# Designing a minibinder for a Nostoc YcfA family protein

The target was a YcfA family protein from the cyanobacterium Nostoc, or possibly one domain of it.

Target sequence: MSQQDKLLDKILSGTSDTDIPFAQLWQLLYTLGFEERIRGDHRIFVKADVEEILNLQHKKGKAKSYQIKQVRAVILKYKLGSKNNVSV

Starting binder, 89 residues: EITVNIIITHRGKETKGRIIMEEDEKLSDKENLSLAIELAEFVVKMLMPELSKNATASAIMIATDKKGKTASGSITRNPDGEISESENQ

The site consisted mainly of strands and loops. Here the target offered hydrophobic Ile44, Val46 and Ile53, polar His42 and Asn55, basic Arg37, Arg39 and Lys64, and acidic Glu35, Glu51 and Glu52. Target Tyr66, Gln70 and Lys77 added helical surface. The binder faced this site mostly with its second strand and first helix.

Structures were modelled, and whether an edit strengthened, weakened or maintained binding was computed, not measured. Each mutant was compared with the baseline, the best design up to that point. All edits were made in the binder.

## Isoleucine in place of Met21 and of Leu39

The predicted effect of these two isoleucines was negative. In the baseline, Met21 on the second strand only grazed target Asn55, whereas Leu39 on the first helix rested against target His42, Ile44 and Asn55. The mutant could not be placed reliably on the target. Isoleucine branches closer to the backbone than leucine and may have fitted the helix position poorly, but neither edit was tested alone.

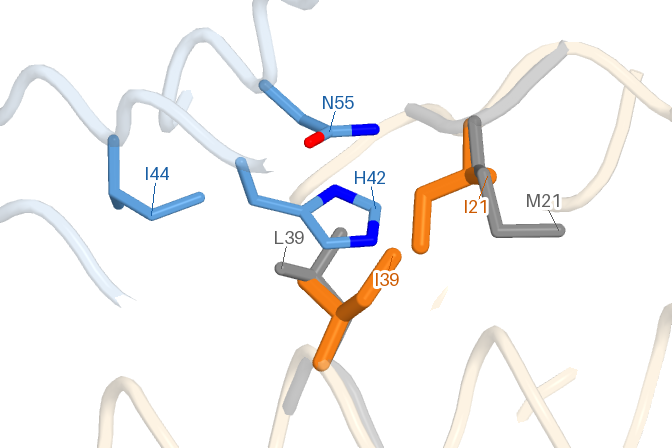
Isoleucine in place of Met21 and Leu39, laid onto the baseline pose, with old side chains gray, new ones orange, and target His42, Ile44 and Asn55 blue. The close-ups each come from a single predicted structure, whose polar contacts are dashed; only those that persist from model to model count as bonds in the text.

## Serine in place of Gly17, glutamine in place of Leu39

This polar pair had a negative predicted effect. Gly17, on the second strand, had lightly touched target Glu51 and Ile53, and the mutant's own position was uncertain. Glutamine may have been a poor substitute for leucine against hydrophobic target Ile44, although the serine could also have contributed.

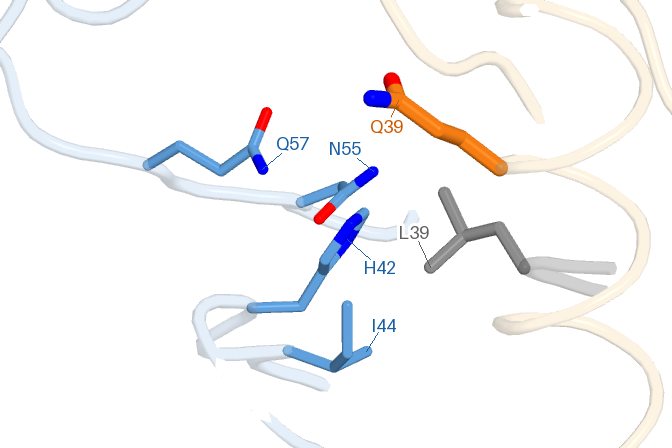
Glutamine in place of Leu39, with target His42, Ile44, Asn55 and Gln57.

## Methionine in place of Arg18, histidine in place of Leu39

For this mutant the predicted effect was negative. Arg18, on the second strand, had paired its backbone with those of target Glu51 and Ile53 and formed a salt bridge with target Glu52, despite lying near the like charge of target Lys77. No dependable complex emerged after the edits. Methionine cannot form that bridge, and histidine is more polar than leucine, so either could have been costly.

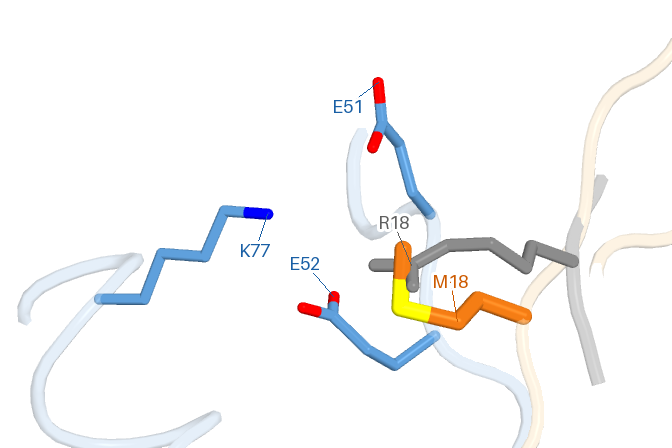
Methionine in place of Arg18, with target Glu51, Glu52 and Lys77.

## Glutamate in place of Arg18, aspartate in place of Glu22

Together these acidic residues gave a negative predicted effect. Glu22, in a binder loop, had leaned on target Tyr66, and the mutant's contacts were too uncertain to read. Reversing the charge of Arg18 plausibly turned attraction to target Glu52 into repulsion, though this pair alone could not establish that.

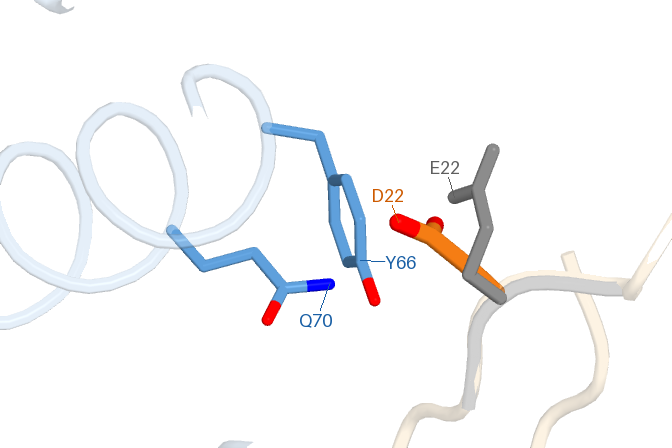
Aspartate in place of Glu22, laid onto the baseline pose, with target Tyr66 and Gln70.

## Tyrosine in place of Arg18, aspartate in place of Phe42

The predicted effect was about neutral, and the starting design remained the baseline. Tyr18 still lay against target Glu52 but lacked arginine's salt bridge and backbone hydrogen bonds. On the helix, Phe42 had packed against target Arg37 and Arg39, while Asp42 found no lasting partner despite its complementary charge. The contacts did not explain why these losses were tolerated.

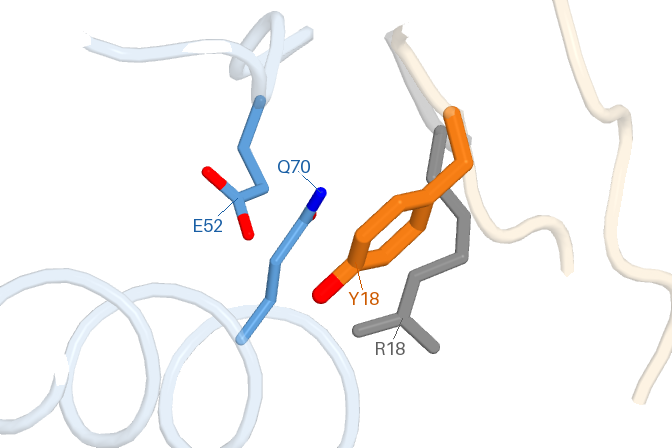
Tyrosine in place of Arg18, with the baseline laid onto the new pose beside target Glu52 and Gln70.

## Methionine in place of Arg18, serine in place of Ile19

Editing these strand neighbours had a negative predicted effect. Ile19 had sat against target Ile53 and Asn55, and the mutant had no trustworthy bound arrangement. Small, polar serine offers little to a hydrophobic partner, so lost packing may have compounded the loss of arginine's charge.

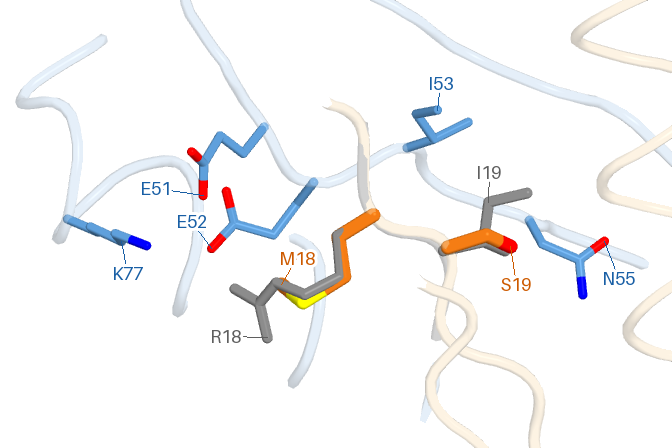
Methionine in place of Arg18 and serine in place of Ile19, laid onto the baseline pose, with target Glu51, Glu52, Ile53, Asn55 and Lys77.

## Methionine in place of Ile19, leucine in place of Ile20

The predicted effect was positive, and both strand edits entered the baseline. Met19 kept the packing against target Ile53 and Asn55. Ile20 had only skimmed target Ile53, Asn55 and Gln70, whereas Leu20 hydrogen-bonded through its backbone to that asparagine. Removing branches next to the backbone may have let the strand settle more closely, though neither edit could be credited separately.

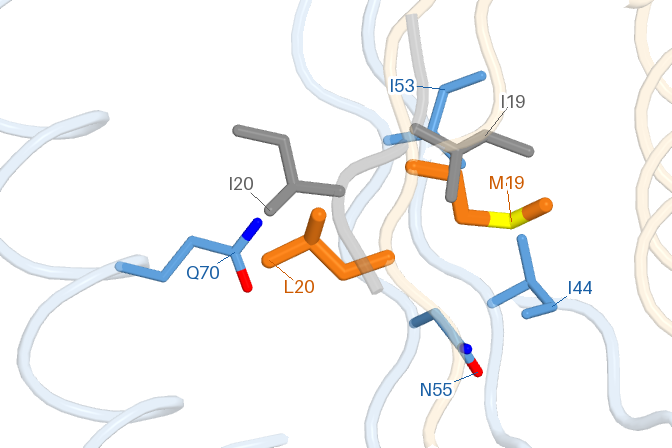
Methionine in place of Ile19 and leucine in place of Ile20, with target Ile44, Ile53, Asn55 and Gln70.

## Valine in place of Gly17, aspartate in place of Glu38

Here the predicted effect was strongly negative. Gly17 had brushed target Glu51 and Ile53, and Glu38, on the helix, had formed a salt bridge with target Arg39. The mutant could not be positioned with confidence. Branched valine might have disturbed the strand pairing, or the shorter aspartate might have fallen out of reach of its partner.

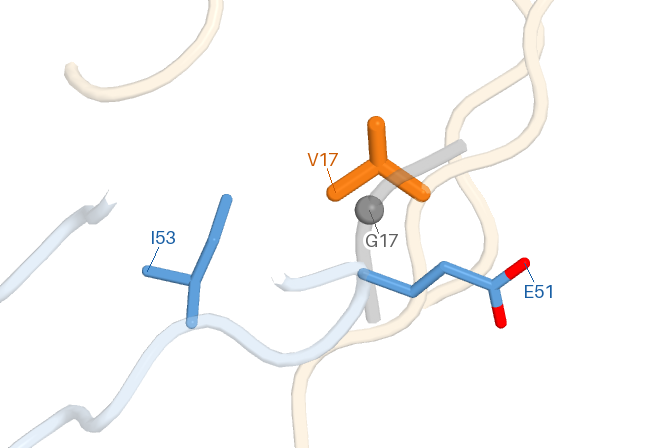
Valine in place of Gly17, with target Glu51 and Ile53.

## Glycine in place of Met21, valine in place of Met46

Shrinking both methionines had a negative predicted effect. Met46, on the helix, had stretched across target Glu35, Glu36, Arg37 and Val46; its replacement met target Arg37, Arg39 and Ile44 as the binder shifted. Binder position 21 stayed marginal. The helix gained contacts elsewhere, but binder Lys16 left target Glu51, and binder Met19 and Leu20 lost their hold on target Asn55. The shift seemed to favor the helix at the strand's expense.

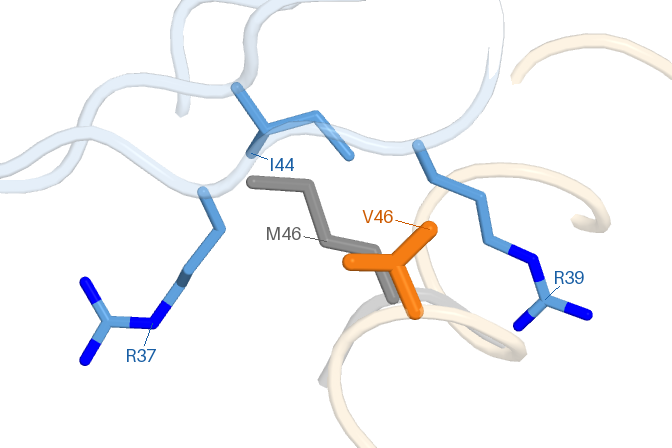
Valine in place of Met46, with the baseline laid onto the new pose beside target Arg37, Arg39 and Ile44.

## Phenylalanine in place of Leu20

This single edit was roughly neutral in predicted effect and was not kept. Phe20 preserved the backbone hydrogen bond to target Asn55 and added packing against target Gln70. Laying a ring against that polar side chain apparently offered little net benefit.

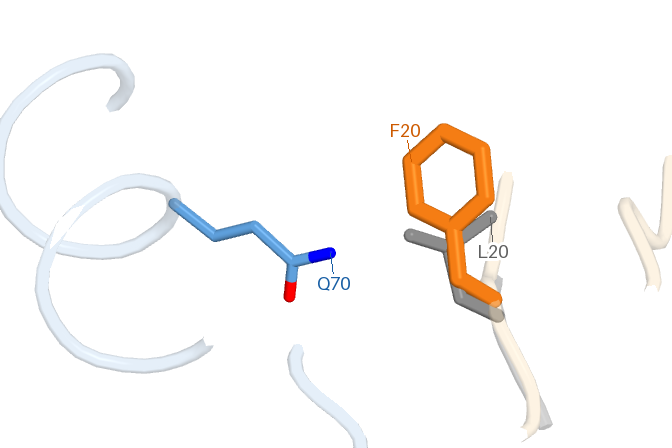
Phenylalanine in place of Leu20, with target Gln70.

## Aspartate in place of Glu22 and of Glu38

Shortening both glutamates had an essentially neutral predicted effect, so the baseline stood. Asp22 retained the baseline's salt bridge with target Lys64 and also touched target Tyr66, while Asp38 lost the bridge to target Arg39. A gain may have offset a loss, or that bridge may have mattered little. Tolerance of Asp38 here suggested that Val17 had been the larger problem in their earlier pairing.

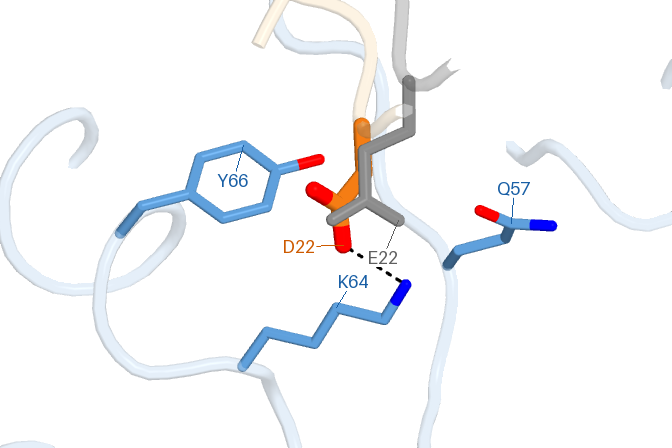
Aspartate in place of Glu22, with target Gln57, Lys64 and Tyr66.

## Arginine in place of Lys16, valine in place of Leu20

The predicted effect was close to neutral, and neither strand edit was retained. Arg16 lay against target Glu51 as lysine had, and Val20 maintained the hydrogen bond to target Asn55. Leucine, phenylalanine and branched valine all supported that bond, suggesting that binder position 20 worked mainly through its backbone and that branching there was no obstacle in itself.

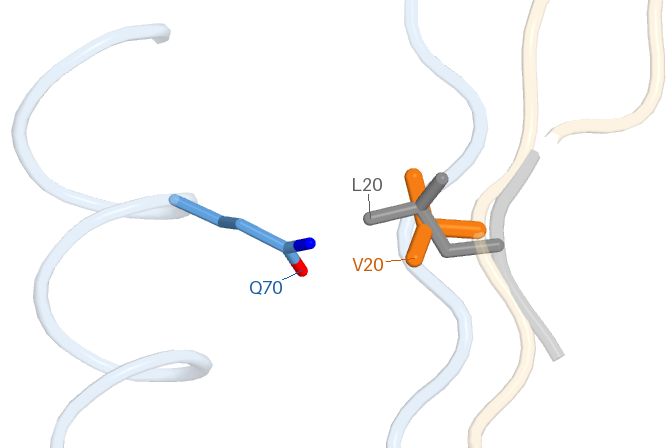
Valine in place of Leu20, with target Gln70.

## Arginine in place of Gly17

On its own, this edit had a positive predicted effect and joined the baseline. Where glycine had hardly made contact, Arg17 packed against target Glu51 and Ile53 and hydrogen-bonded to the backbone of target Val50 and Glu51. Elsewhere, binder Glu1 gained a hydrogen bond to target Tyr66, and binder Lys16 left target Glu51. Arginine's long, flexible stem and hydrogen-donating tip probably engaged this acidic loop in a way that serine and valine could not.

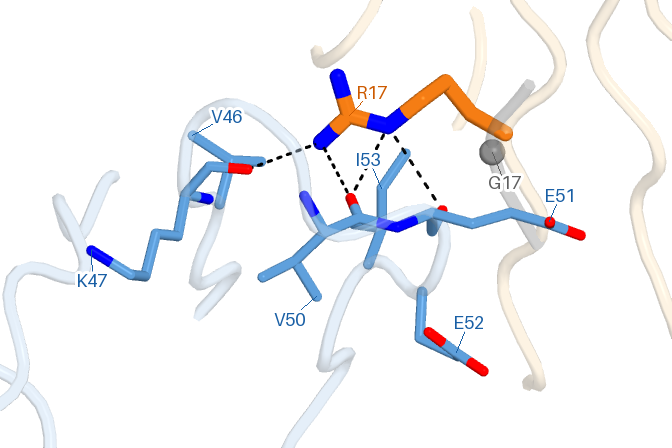
Arginine in place of Gly17, with target Val46, Lys47, Val50, Glu51, Glu52 and Ile53.

## Methionine in place of Glu1, isoleucine in place of Phe42

A positive predicted effect carried both edits forward. At the binder's amino terminus, Met1 packed against target Tyr66, replacing glutamate's hydrogen bond. Ile42 kept phenylalanine's contacts with target Arg37 and Arg39 but not those with target Ile38 and Ile44. Binder Glu22, Leu39 and Val43 gained packing against target Tyr66, Ile44 and Val46, respectively, while binder Arg17 lost its hydrogen bond to target Glu51. Methionine suits aromatic rings, and a smaller Ile42 may have helped the helix settle, but their shares remained unresolved.

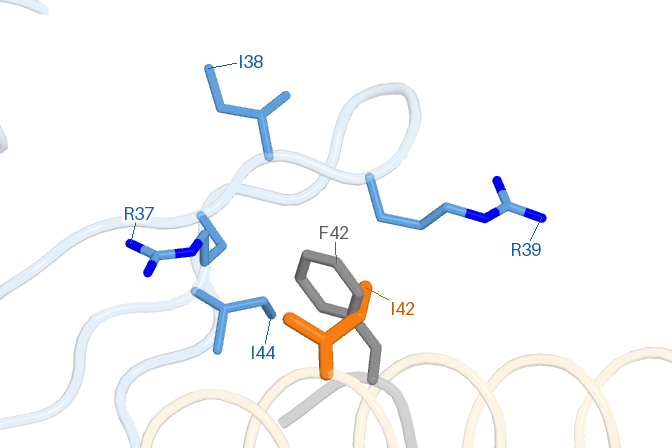
Isoleucine in place of Phe42, with target Arg37, Ile38, Arg39 and Ile44.

## Lysine in place of Glu41, alanine in place of Val43

These helix edits were positive in predicted effect, and the mutant became the baseline. Neither Glu41 nor Lys41 touched the target consistently. Val43 had contacted target Val46 and Ile53, whereas Ala43 reached only the latter. The contacts did not account for the gain, although alanine's greater preference for helices was one possible contributor.

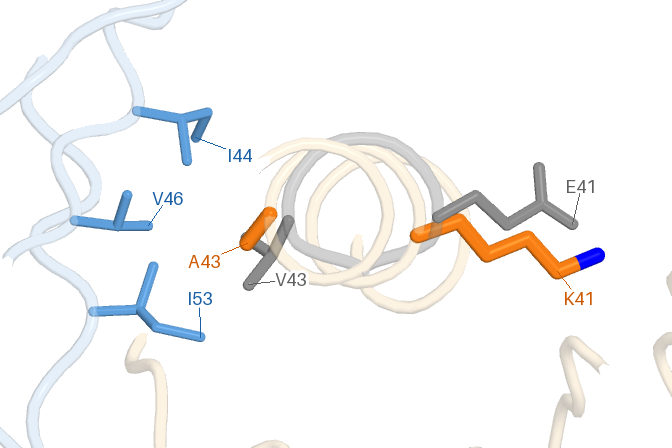
Lysine in place of Glu41 and alanine in place of Val43, with target Ile44, Val46 and Ile53.

## Threonine in place of Arg18, phenylalanine in place of Met19

The predicted effect of this pair was negative. Thr18 preserved the backbone pairing with target Glu51 and Ile53 and removed the like charge near target Lys77, but gave up salt bridges with target Glu51 and Glu52. Phe19, like methionine, touched target Ile53 and Asn55. The lost bridges may have mattered, but the Tyr18 mutant had managed without any at that position, so the rigid Phe19 ring was also a suspect.

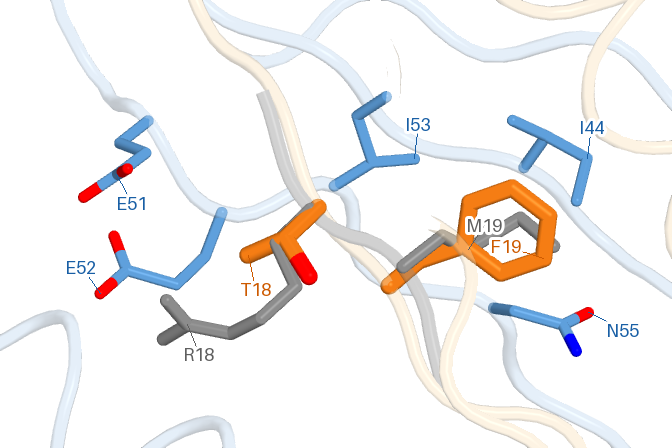
Threonine in place of Arg18 and phenylalanine in place of Met19, with target Ile44, Glu51, Glu52, Ile53 and Asn55.

## Glutamine in place of Met19 and of Glu38

The two glutamines produced a negative predicted effect. Gln19 exchanged methionine's packing against target Ile53 and Asn55 for backbone pairing with target Glu51 and Ile53. Binder Arg18 took over Arg17's contacts with target Val50 and Glu51, as though the strand had slipped by one residue. Gln38 reached target Arg39 with a hydrogen bond instead of a salt bridge. Since that bridge had seemed dispensable before, the strand rearrangement was the likelier cause, though it was not isolated.

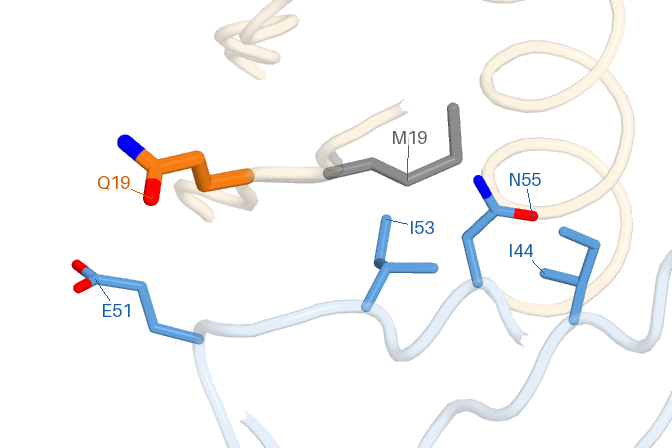
Glutamine in place of Met19, with target Ile44, Glu51, Ile53 and Asn55.

## Isoleucine in place of Met1, aspartate in place of Leu35

This mutant's predicted effect was negative, leaving the baseline unchanged. Ile1 rested on target Tyr66 as methionine had. Leu35, on the helix, had just grazed target His42, and Asp35 made no persistent contact. These small differences explained little; aspartate, a poor helix former, may instead have unsettled the binder itself.

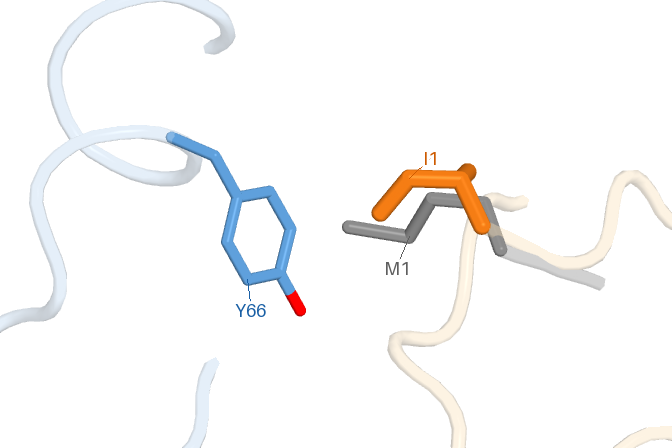
Isoleucine in place of Met1, with target Tyr66.

## The resulting design

The best design overall was the baseline established with Lys41 and Ala43, which also carried Met1, Arg17, Met19, Leu20 and Ile42. Relative to the start, the combined predicted effect was strongly positive, and the interface was modelled with confidence.

Final sequence: MITVNIIITHRGKETKRRMLMEEDEKLSDKENLSLAIELAKIAVKMLMPELSKNATASAIMIATDKKGKTASGSITRNPDGEISESENQ

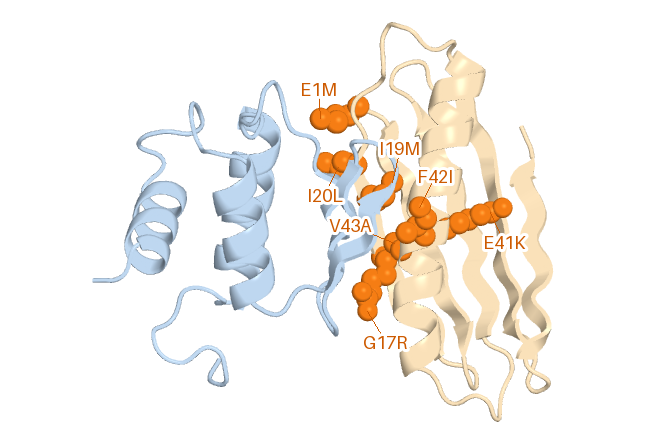
The whole final complex, with the target pale blue, the binder pale orange, and side chains that differ from the start as orange spheres.

## What this target wants from a binder

The predictions favored a binder strand whose backbone bonded to target Glu51 and Ile53 at position 18 and to target Asn55 at position 20. Along it, they favored arginine at 17 to reach the acidic loop, the only gain traced to a single edit, and flexible, hydrophobic methionine at 19 against target Ile53. Arginine at 18 complemented the target's glutamates, although tyrosine was tolerated in one pairing. Position 20 accepted several hydrophobic shapes.

On the binder helix, the favored design presented nonpolar Leu39, Ile42, Ala43, Met46 and Leu47 to a surface that included target Arg37, Arg39, His42, Ile44, Val46 and Ile53. At the edges, binder Met1 covered target Tyr66, and binder Glu22 and Glu38 paired with target Lys64 and Arg39, respectively.

The warnings were less certain because all came from paired edits. The predictions disfavored mutants that replaced binder Leu39, shortened both Met21 and Met46, or put serine or especially valine at 17, methionine, glutamate or threonine at 18, a polar or aromatic residue at 19, or aspartate at 35. Overall, they favored a strand held in register beside a helix with a nonpolar face.